Scientist: The target is the small ribosomal subunit protein bS20 from Chloroflexota, and the binder is a nanobody. Each chain is numbered sequentially.
Target sequence: MSSAKSARVSERKRKKNAPLRTRAKSLITKSNRLIDENDIENAEITVSNAVIALDKAAQKGAIHKNNAARRKSRVVNKLNKVKAESQK
Starting nanobody, the first reference: QVQLQESGGGLVQPGGSLRLSCAASGSSISDYFMGWYRQAPGKQRELVAAISDTGGANYADSVKGRFTISRDNAKNTVYLQMNSLKPEDTAVYYCTASELFSVGIYWGQGTQVTVSS

Co-folded model of the target and the binder:
Amino acid sequence: MSSAKSARVSERKRKKNAPLRTRAKSLITKSNRLIDENDIENAEITVSNAVIALDKAAQKGAIHKNNAARRKSRVVNKLNKVKAESQK
Amino acid sequence: QVQLQESGGGLVQPGGSLRLSCAASGSSISDYFMGWYRQAPGKQRELVAAISDTGGANYADSVKGRFTISRDNAKNTVYLQMNSLKPEDTAVYYCTASELFSVGIYWGQGTQVTVSS
């Protein structure tokens, strides 16, 4: 079996990184909901916060940089599309 | 629940500086992402700056290098230092607070910034 030290190190990394991933996921989910509801003012706030949370999670190694980049691009582009449609 | 009150707006000449303050009450801002948004006459409200609970910041391209957002959790206050102001920065500036772990998003009533000679 793995040593007790190895198991404790893996669990400590998982506990440290899980809130970062969960925070980013929650902000993405909140962003998508606000965009779908056409609540552009609150969506802009939440997307900006999601970008910050994704960058932090990537910086700390909780998600890959490529994962963070794709999720940021997807949510920002979704917001920009709805904003462009509302400006017509 | 958090209540937000902005202050520090006013009339300033181009090239000047202002520091906006956003005093929060009702809850500690330590569990919030904080931000500043602005709305110029006839324009849509836009992001100026946002700051996470741990100090990570994001800025609109139009203000990068000129504006700095900061937070002082002990004073329950968020600041926007605005340097090298331009007439294009004229707007009502709103403080915002967004809960980390639930859906609450709160807005202040706004403070007017006018950049004119």
Everything said here about structure or binding comes from computation, and no experiment has yet checked any of it.

Scientist: Start with S52I + L100Y, one mutation in CDR2 and one in CDR3. Claim: this mutant and the reference are predicted to bind the target about equally. True or false?

Colleague: False; the mutant is predicted to bind worse, so the reference stays. In the reference, S52 only brushes the target's I52, and L100 only grazes the target's R23. The model finds no reliable placement for the mutant, so the new contacts can't be read. Both replacements are bulkier than what they replace, and one or both may fit poorly, but the pair can't be separated.

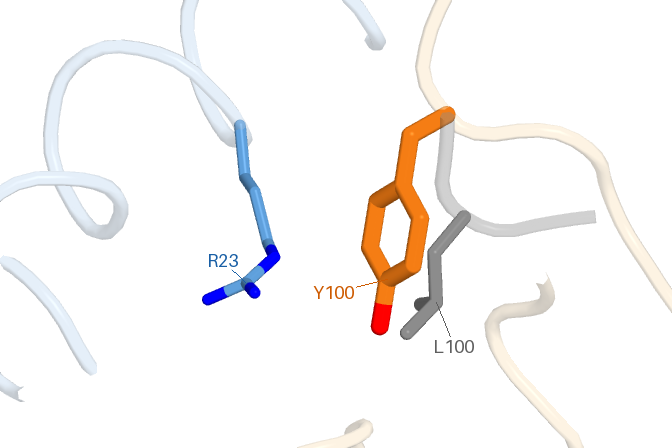
The L100Y mutation in close-up, with the old side chain in gray, the new one in orange and the target's R23 in blue. These views use one predicted model apiece and draw its polar contacts as dashes; the description keeps to bonds found in a majority of the models.

Scientist: Next is F33Y + S102V, in CDR1 and CDR3. Is this mutant predicted to be a stronger binder than the reference?

Colleague: No, weaker, and the reference is unchanged. F33 rests against R23, L27 and N49 of the target, while S102 uses its backbone to hydrogen-bond K30. The mutant's interface isn't resolved with any confidence. Y33 keeps the ring but adds a polar hydroxyl, which may suit the neighborhood of L27 less well. V102 could also be at fault, since the two changes come together.

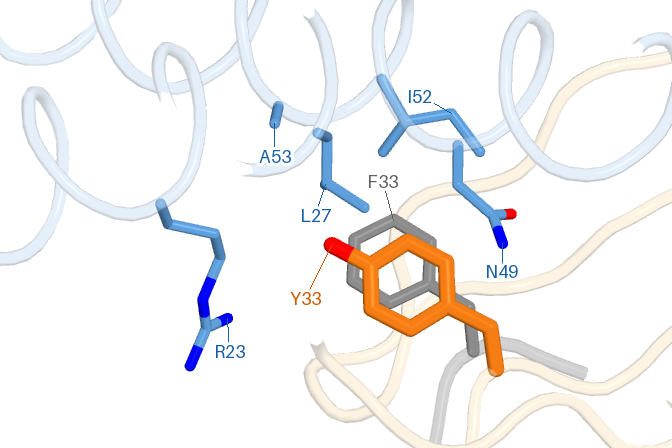
The F33Y mutation in close-up, beside R23, L27, N49, I52 and A53 of the target.

Scientist: Now D53L + S102R, in CDR2 and CDR3. Which describes it better, a stronger predicted binder than the reference or a weaker one?

Colleague: A weaker one, by prediction, so we keep the reference. D53 forms a salt bridge with the target's R23, and S102 again offers its backbone to K30. The model can't settle how the mutant sits. Still, the charges suggest a reason: L53 cannot pair with R23, and R102 puts a positive charge near the positive K30. How much each contributes is unknown.

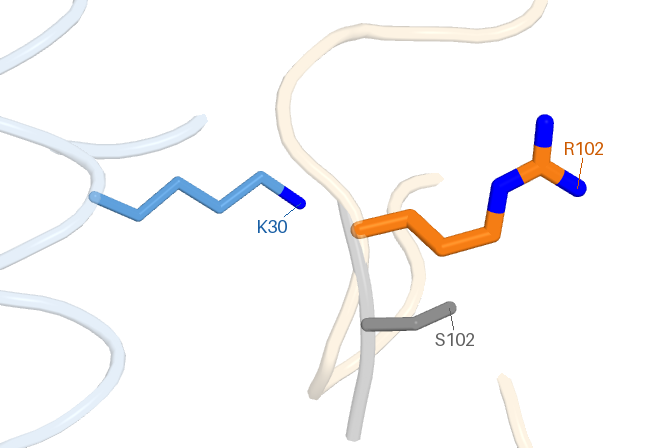
The S102R mutation in close-up, with the variant laid onto the earlier design's pose and the target's K30 shown.

Scientist: Take F33I + S98Q, back in CDR1 and CDR3. Claim: it matches the reference in predicted binding. True or false?

Colleague: False; it is predicted to bind worse, and the reference carries on. F33 covers R23, L27 and N49, and S98 hydrogen-bonds K30 on the target. No dependable pose comes out for the mutant. I33 is still hydrophobic but has lost the aromatic ring, which may be the costly part. Q98 remains polar, yet this pair alone can't say whether it helps or hurts.

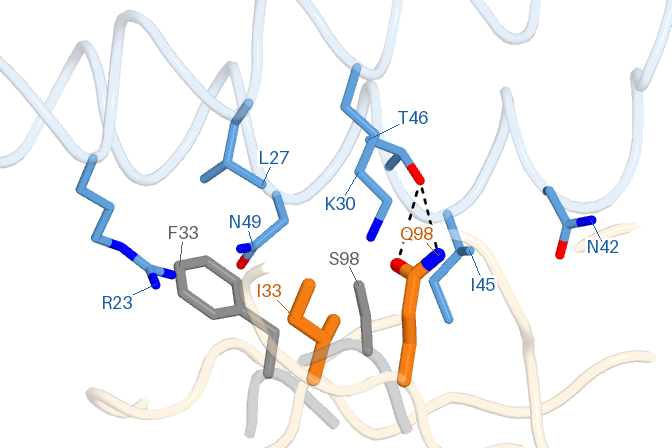
The S98Q and F33I mutations in close-up, among R23, L27, K30, N42, I45, T46 and N49 of the target.

Scientist: What about T96E + I105V, both in CDR3? Is it predicted to bind more strongly than the reference?

Colleague: No, it is predicted to be weaker, and the reference holds. T96 makes only slight contact with the target's I45, whereas I105 lies against N42. The mutant's contacts can't be trusted enough to list. An acidic E96 next to hydrophobic I45 looks like a poor match, but V105 is also a smaller side chain than I105, so the loss can't be pinned on either one.

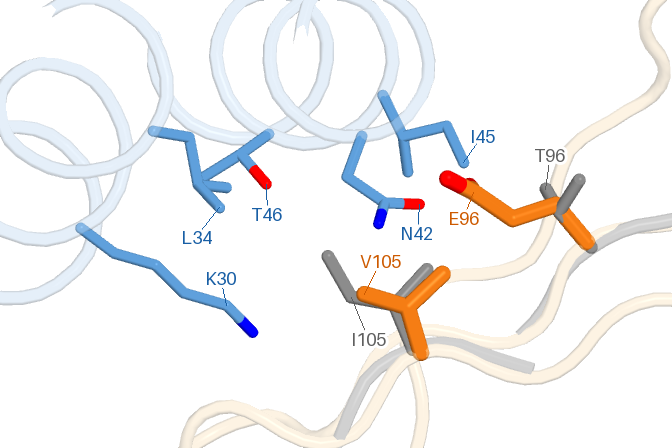
The I105V and T96E mutations in close-up, laid onto the earlier design's pose, with K30, L34, N42, I45 and T46 of the target.

Scientist: Then G56K + T96D, in CDR2 and CDR3. Stronger than the reference by prediction, or weaker?

Colleague: Weaker, according to the prediction, so the reference is kept. G56 has light contact with the target's I52, and T96 has light contact with I45. The mutant gives no clear binding arrangement. D96 would again set a negative charge beside a hydrophobic residue, which may be unfavorable. K56 arrives at the same time, so its share of the loss stays open.

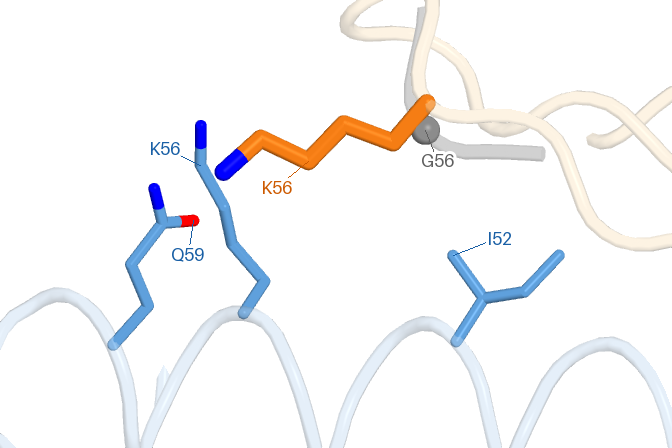
The G56K mutation in close-up, laid onto the earlier design's pose, near I52, K56 and Q59 of the target.

Scientist: Now F33A + D53E, in CDR1 and CDR2. Claim: the mutant and the reference are predicted to bind about equally. True or false?

Colleague: False; the mutant is predicted to bind worse, and the reference remains. F33 is the side chain lying over R23, L27 and N49, and D53 is the partner of R23. The model leaves the mutant's position unresolved. E53 keeps the negative charge, while A33 gives up most of the hydrophobic bulk, so the lost bulk is a plausible cause. The longer acid at 53 isn't cleared, though.

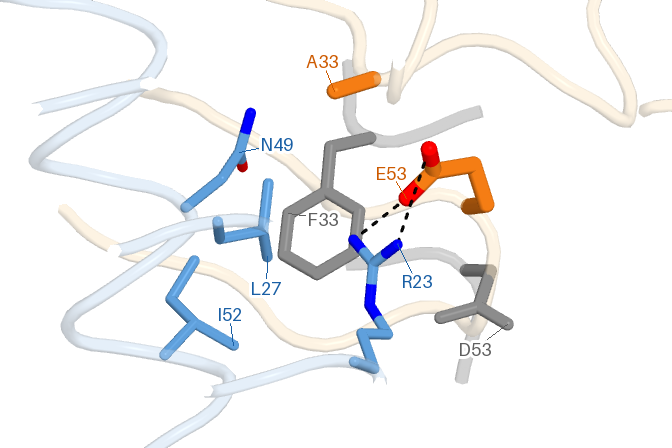
The F33A and D53E mutations in close-up, with R23, L27, N49 and I52 of the target.

Scientist: Try T54Y + T96L, in CDR2 and CDR3. Is this a stronger predicted binder than the reference?

Colleague: No, the two are predicted to be about equivalent, so the reference isn't replaced. This time the contacts are readable. T54 merely skims R23 and K56 of the target; Y54 lies against R23, I52 and K56 and hydrogen-bonds the backbone of I52. T96 has little hold on I45, and L96 makes fuller hydrophobic contact with it. Elsewhere, the binder's R45 loses its salt bridge with E41, which may offset those gains.

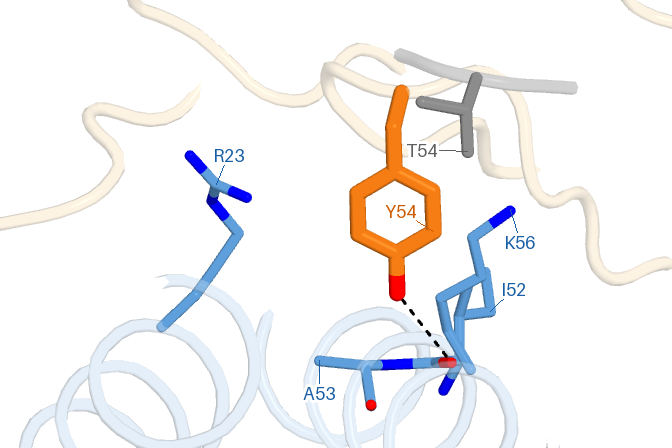
The T54Y mutation in close-up, with R23, I52, A53 and K56 of the target.

Scientist: Next, A57T + V103Q, in CDR2 and CDR3. Which fits better, a stronger predicted binder than the reference or a weaker one?

Colleague: A stronger one, and by a large margin in the prediction. This mutant becomes the new reference, carrying T57 and Q103 forward. Residue 57 touches the target's I52 only lightly both before and after. V103 sits loosely near K30 and R33, while Q103 hydrogen-bonds R33. That polar contact may help, since a valine side chain can't make it, but the two mutations were not tested apart.

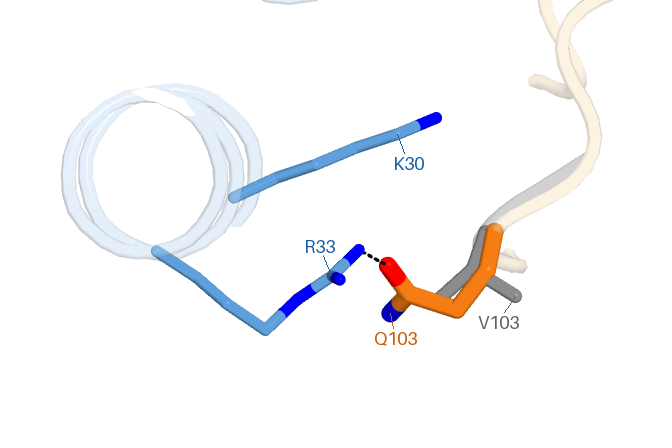
The V103Q mutation in close-up, with K30 and R33 of the target.

Scientist: On that new reference, consider I51F + L100W, in CDR2 and CDR3. Claim: it binds about as well as the reference, by prediction. True or false?

Colleague: False; it is predicted to bind far worse, and the reference stays put. I51 has a glancing contact with the target's I52, and L100 has one with R23. The mutant has no interpretable interface. Both new side chains are large aromatics, so crowding is a reasonable guess, though nothing shows which of them does the damage.

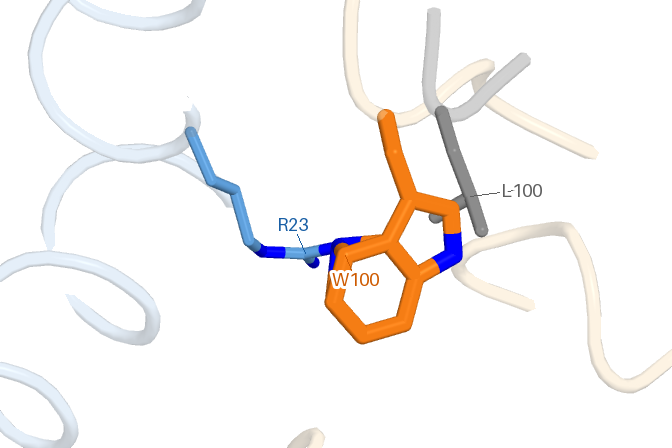
The L100W mutation in close-up, with the target's R23.

Scientist: What of S98E + I105T, both in CDR3? Is it predicted to be stronger than the reference?

Colleague: No, weaker, so we don't adopt it. In the current reference S98 hydrogen-bonds N49, and I105 lies against K30, N42 and I45 of the target. E98 looks busier: it contacts K30 and T46, forms a salt bridge with K30, and hydrogen-bonds T46 and N49. T105 keeps N42 and I45 but loses K30. L100 and F101 also gain contacts, with L27 and S26, while F33 loses R23. The added contacts don't explain a weaker prediction; a longer contact list is not a guarantee.

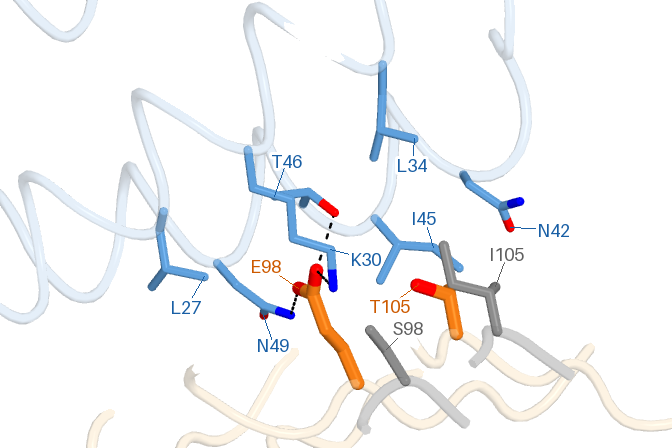
The S98E and I105T mutations in close-up, among L27, K30, L34, N42, I45, T46 and N49 of the target.

Scientist: Now D53N + S98V, in CDR2 and CDR3. Stronger or weaker than the reference, by prediction?

Colleague: Weaker, and predicted to be far so; the reference is unchanged. D53 holds its salt bridge with the target's R23, and S98 hydrogen-bonds N49. No trustworthy pose is available for the mutant. N53 is similar in size to D53 but neutral, and V98 has no polar group in its side chain. Losing either interaction could hurt, and the pair doesn't tell us which matters more.

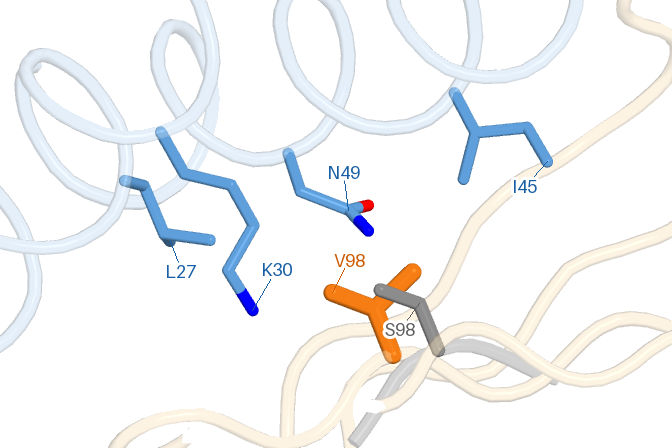
The S98V mutation in close-up, with L27, K30, I45 and N49 of the target.

Scientist: Take S98Q + L100I, both in CDR3. Claim: this mutant and the reference are predicted to bind equally well. True or false?

Colleague: False; the mutant is predicted to bind better, and it becomes the reference with Q98 and I100. S98 reaches only N49, whereas Q98 hydrogen-bonds both T46 and N49 and lies against I45 and T46. I100 now rests on R23, and its backbone hydrogen-bonds S26 and K30. E99 and F101 gain contacts too, while F33 loses R23 and I105 loses K30. The longer polar side chain at 98 may help, but I100 shares any credit.

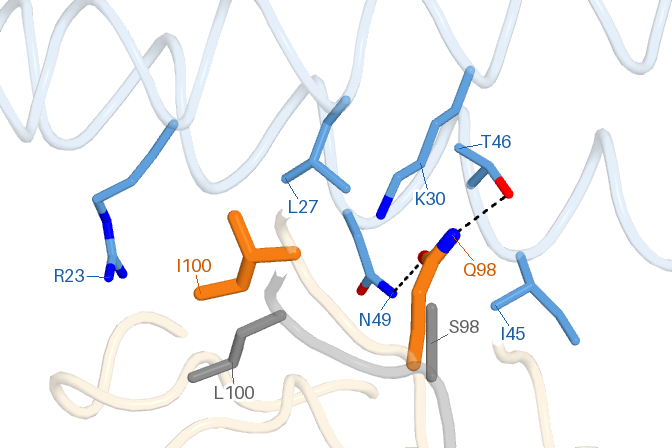
The S98Q and L100I mutations in close-up, with R23, L27, K30, I45, T46 and N49 of the target.

Scientist: From there, D53T + G56S, both in CDR2. Is it a stronger predicted binder than the reference?

Colleague: No, it is predicted to be weaker, and the reference is retained. D53 pairs with the target's R23; T53 has only a faint contact there. S56 sits near I52 and K56 without a firm hold on either, much as G56 did with I52. The binder's N58 also loses its hydrogen bond to S48. The missing negative charge opposite R23 is a likely contributor, with S56 as a possible second one.

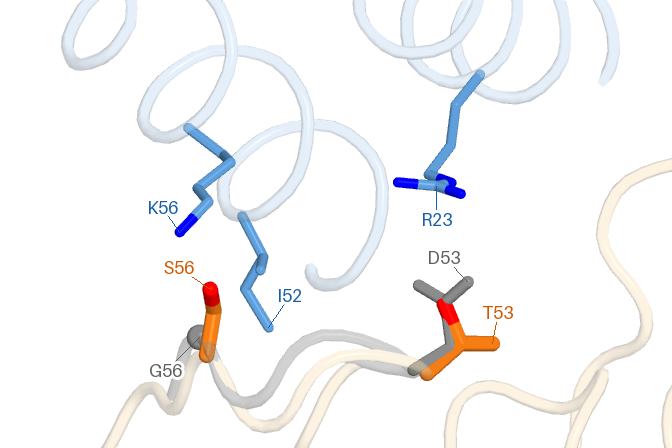
The D53T and G56S mutations in close-up, with R23, I52 and K56 of the target.

Scientist: Then D53Q + T57K, again in CDR2. Which is it, a stronger predicted binder than the reference or a weaker one?

Colleague: A weaker one, far weaker in the prediction, so the reference survives. Q53 still lies against the target's R23, but it is neutral and the salt bridge is gone. K57 touches I52 as lightly as T57 does. Contact with R23 may not make up for the lost charge pairing, although K57 also adds a positive charge whose effect can't be separated.

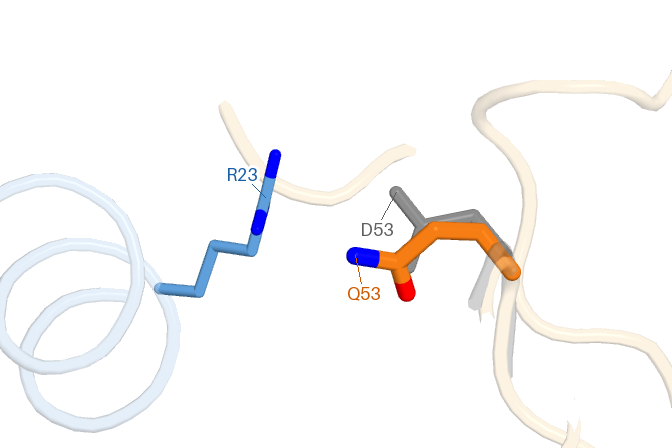
The D53Q mutation in close-up, with the target's R23.

Scientist: Here is a single mutation, I105V in CDR3. Claim: the mutant and the reference are predicted to bind about equally. True or false?

Colleague: False; the mutant is predicted to bind worse, and I105 stays in the reference. I105 lies against the target's N42, and V105 touches both N42 and I45. The contact list therefore doesn't explain the loss. V105 is slightly smaller, so it may fill the space less well, but that is only an inference. With no second mutation, the predicted penalty does belong to this change.

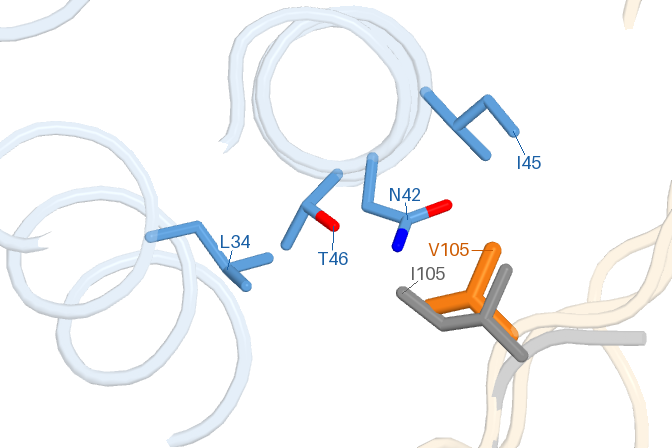
The I105V mutation in close-up, with L34, N42, I45 and T46 of the target.

Scientist: And S102N + I105Y, both in CDR3? Is that predicted to be stronger than the reference?

Colleague: No, it is predicted to be far weaker, so the reference doesn't move. Residue 102 hydrogen-bonds the target's K30 through its backbone before and after, and residue 105 stays against N42 in both. The listed contacts don't account for such a large drop. Y105 is bulkier and more polar than I105, which may suit the site poorly, but N102 can't be ruled out.

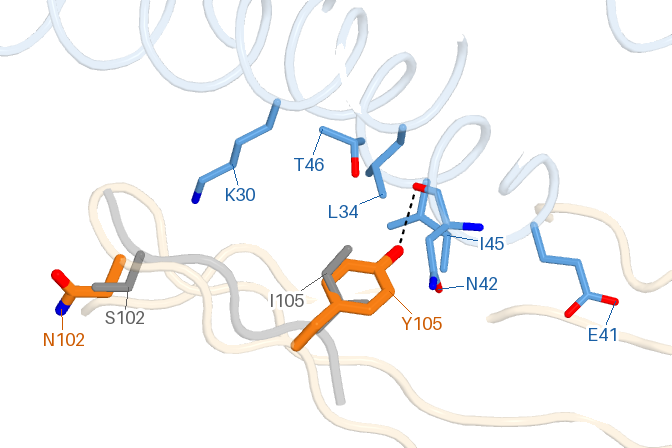
The I105Y and S102N mutations in close-up, with K30, L34, E41, N42, I45 and T46 of the target.

Scientist: Another single mutation: G104N, in CDR3. Stronger predicted binder than the reference, or weaker?

Colleague: Stronger, by prediction, and N104 goes into the new reference. G104 has no steady contact with the target, and N104 itself only comes near K30. The clearer changes are elsewhere: Y37 now touches E44, Q44 hydrogen-bonds S86, and Q103 hydrogen-bonds S26. In exchange, the backbones of E99 and I100 lose their hydrogen bonds to the target. The gain belongs to G104N, but its route is unclear; it may act indirectly, through the rest of the interface.

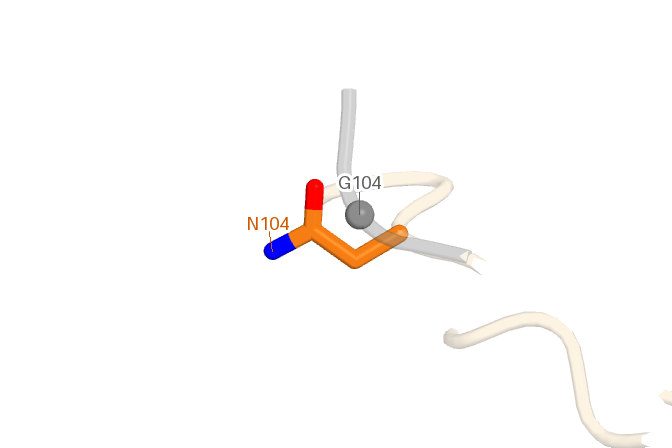
The G104N mutation in close-up, with no target residue close enough to be drawn.

Scientist: Now F33V alone, in CDR1. Claim: it equals the reference in predicted binding. True or false?

Colleague: False; it is predicted to bind far worse, and F33 is kept. In this reference F33 lies against L27 and N49 of the target. The model offers no settled pose for V33. Valine is hydrophobic but smaller and has no ring, so the site probably needs the size or aromatic character of phenylalanine. Here no partner mutation clouds the result.

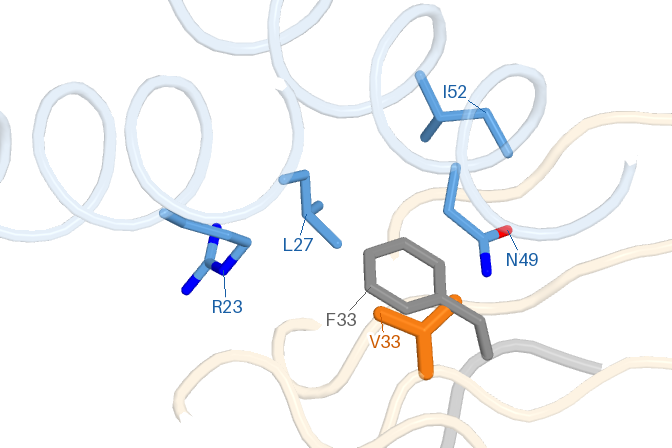
The F33V mutation in close-up, with R23, L27, N49 and I52 of the target.

Scientist: So which design stands as the overall best?

Colleague: The G104N mutant, which combines A57T, V103Q, S98Q, L100I and G104N. It is predicted to bind far better than the starting nanobody.
Final design: QVQLQESGGGLVQPGGSLRLSCAASGSSISDYFMGWYRQAPGKQRELVAAISDTGGTNYADSVKGRFTISRDNAKNTVYLQMNSLKPEDTAVYYCTAQEIFSQNIYWGQGTQVTVSS

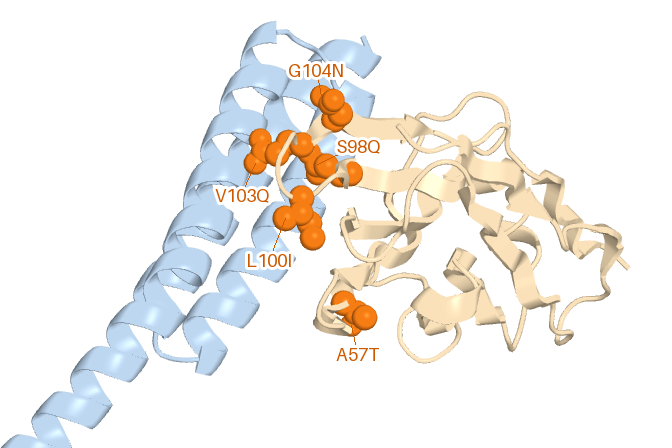
The whole final complex, with the target in pale blue, the binder in pale orange and the side chains that differ from the start as orange spheres.

Scientist: What does this target want from a binder?

Colleague: The predictions favor a large, hydrophobic aromatic at 33, facing the target's L27 and N49. F33V alone is heavily penalized, and the pairs containing Y, I or A there also do worse. At 53 they favor aspartate, opposite the target's R23. Every mutant with L, N, T, Q or E at 53 falls behind, though always with a second mutation; E keeps the charge, so charge may not be the whole story.

Scientist: And CDR3?

Colleague: Keep isoleucine at 105, near N42: V alone is worse, and the pairs with T or Y are too. At 98, a neutral polar side chain that reaches T46 and N49 looks promising. Q98 appears in a winning pair with L100I but also in a losing one with F33I, while the pairs with E or V lose. At 100, I is in a winning pair, and the bulky Y and W are in losing ones. Q103 comes with a large predicted gain, shared with T57, and N104 helps on its own.

Scientist: What should a designer avoid?

Colleague: Be wary of acids at 96, beside the target's I45; leucine is tolerated there, in a pair that breaks even. Be wary too of extra positive charge at 56, 57 or 102, since the target's surface here includes R23, K30 and K56, though each of those mutations was paired. In the framework, Y37, Q44, R45, L47 and W107 also contact the target in the final model. They were never mutated, so keeping them is the cautious choice, not a tested rule. Finally, don't judge a mutation by its contact count: E98 gains several contacts in a mutant predicted to be weaker.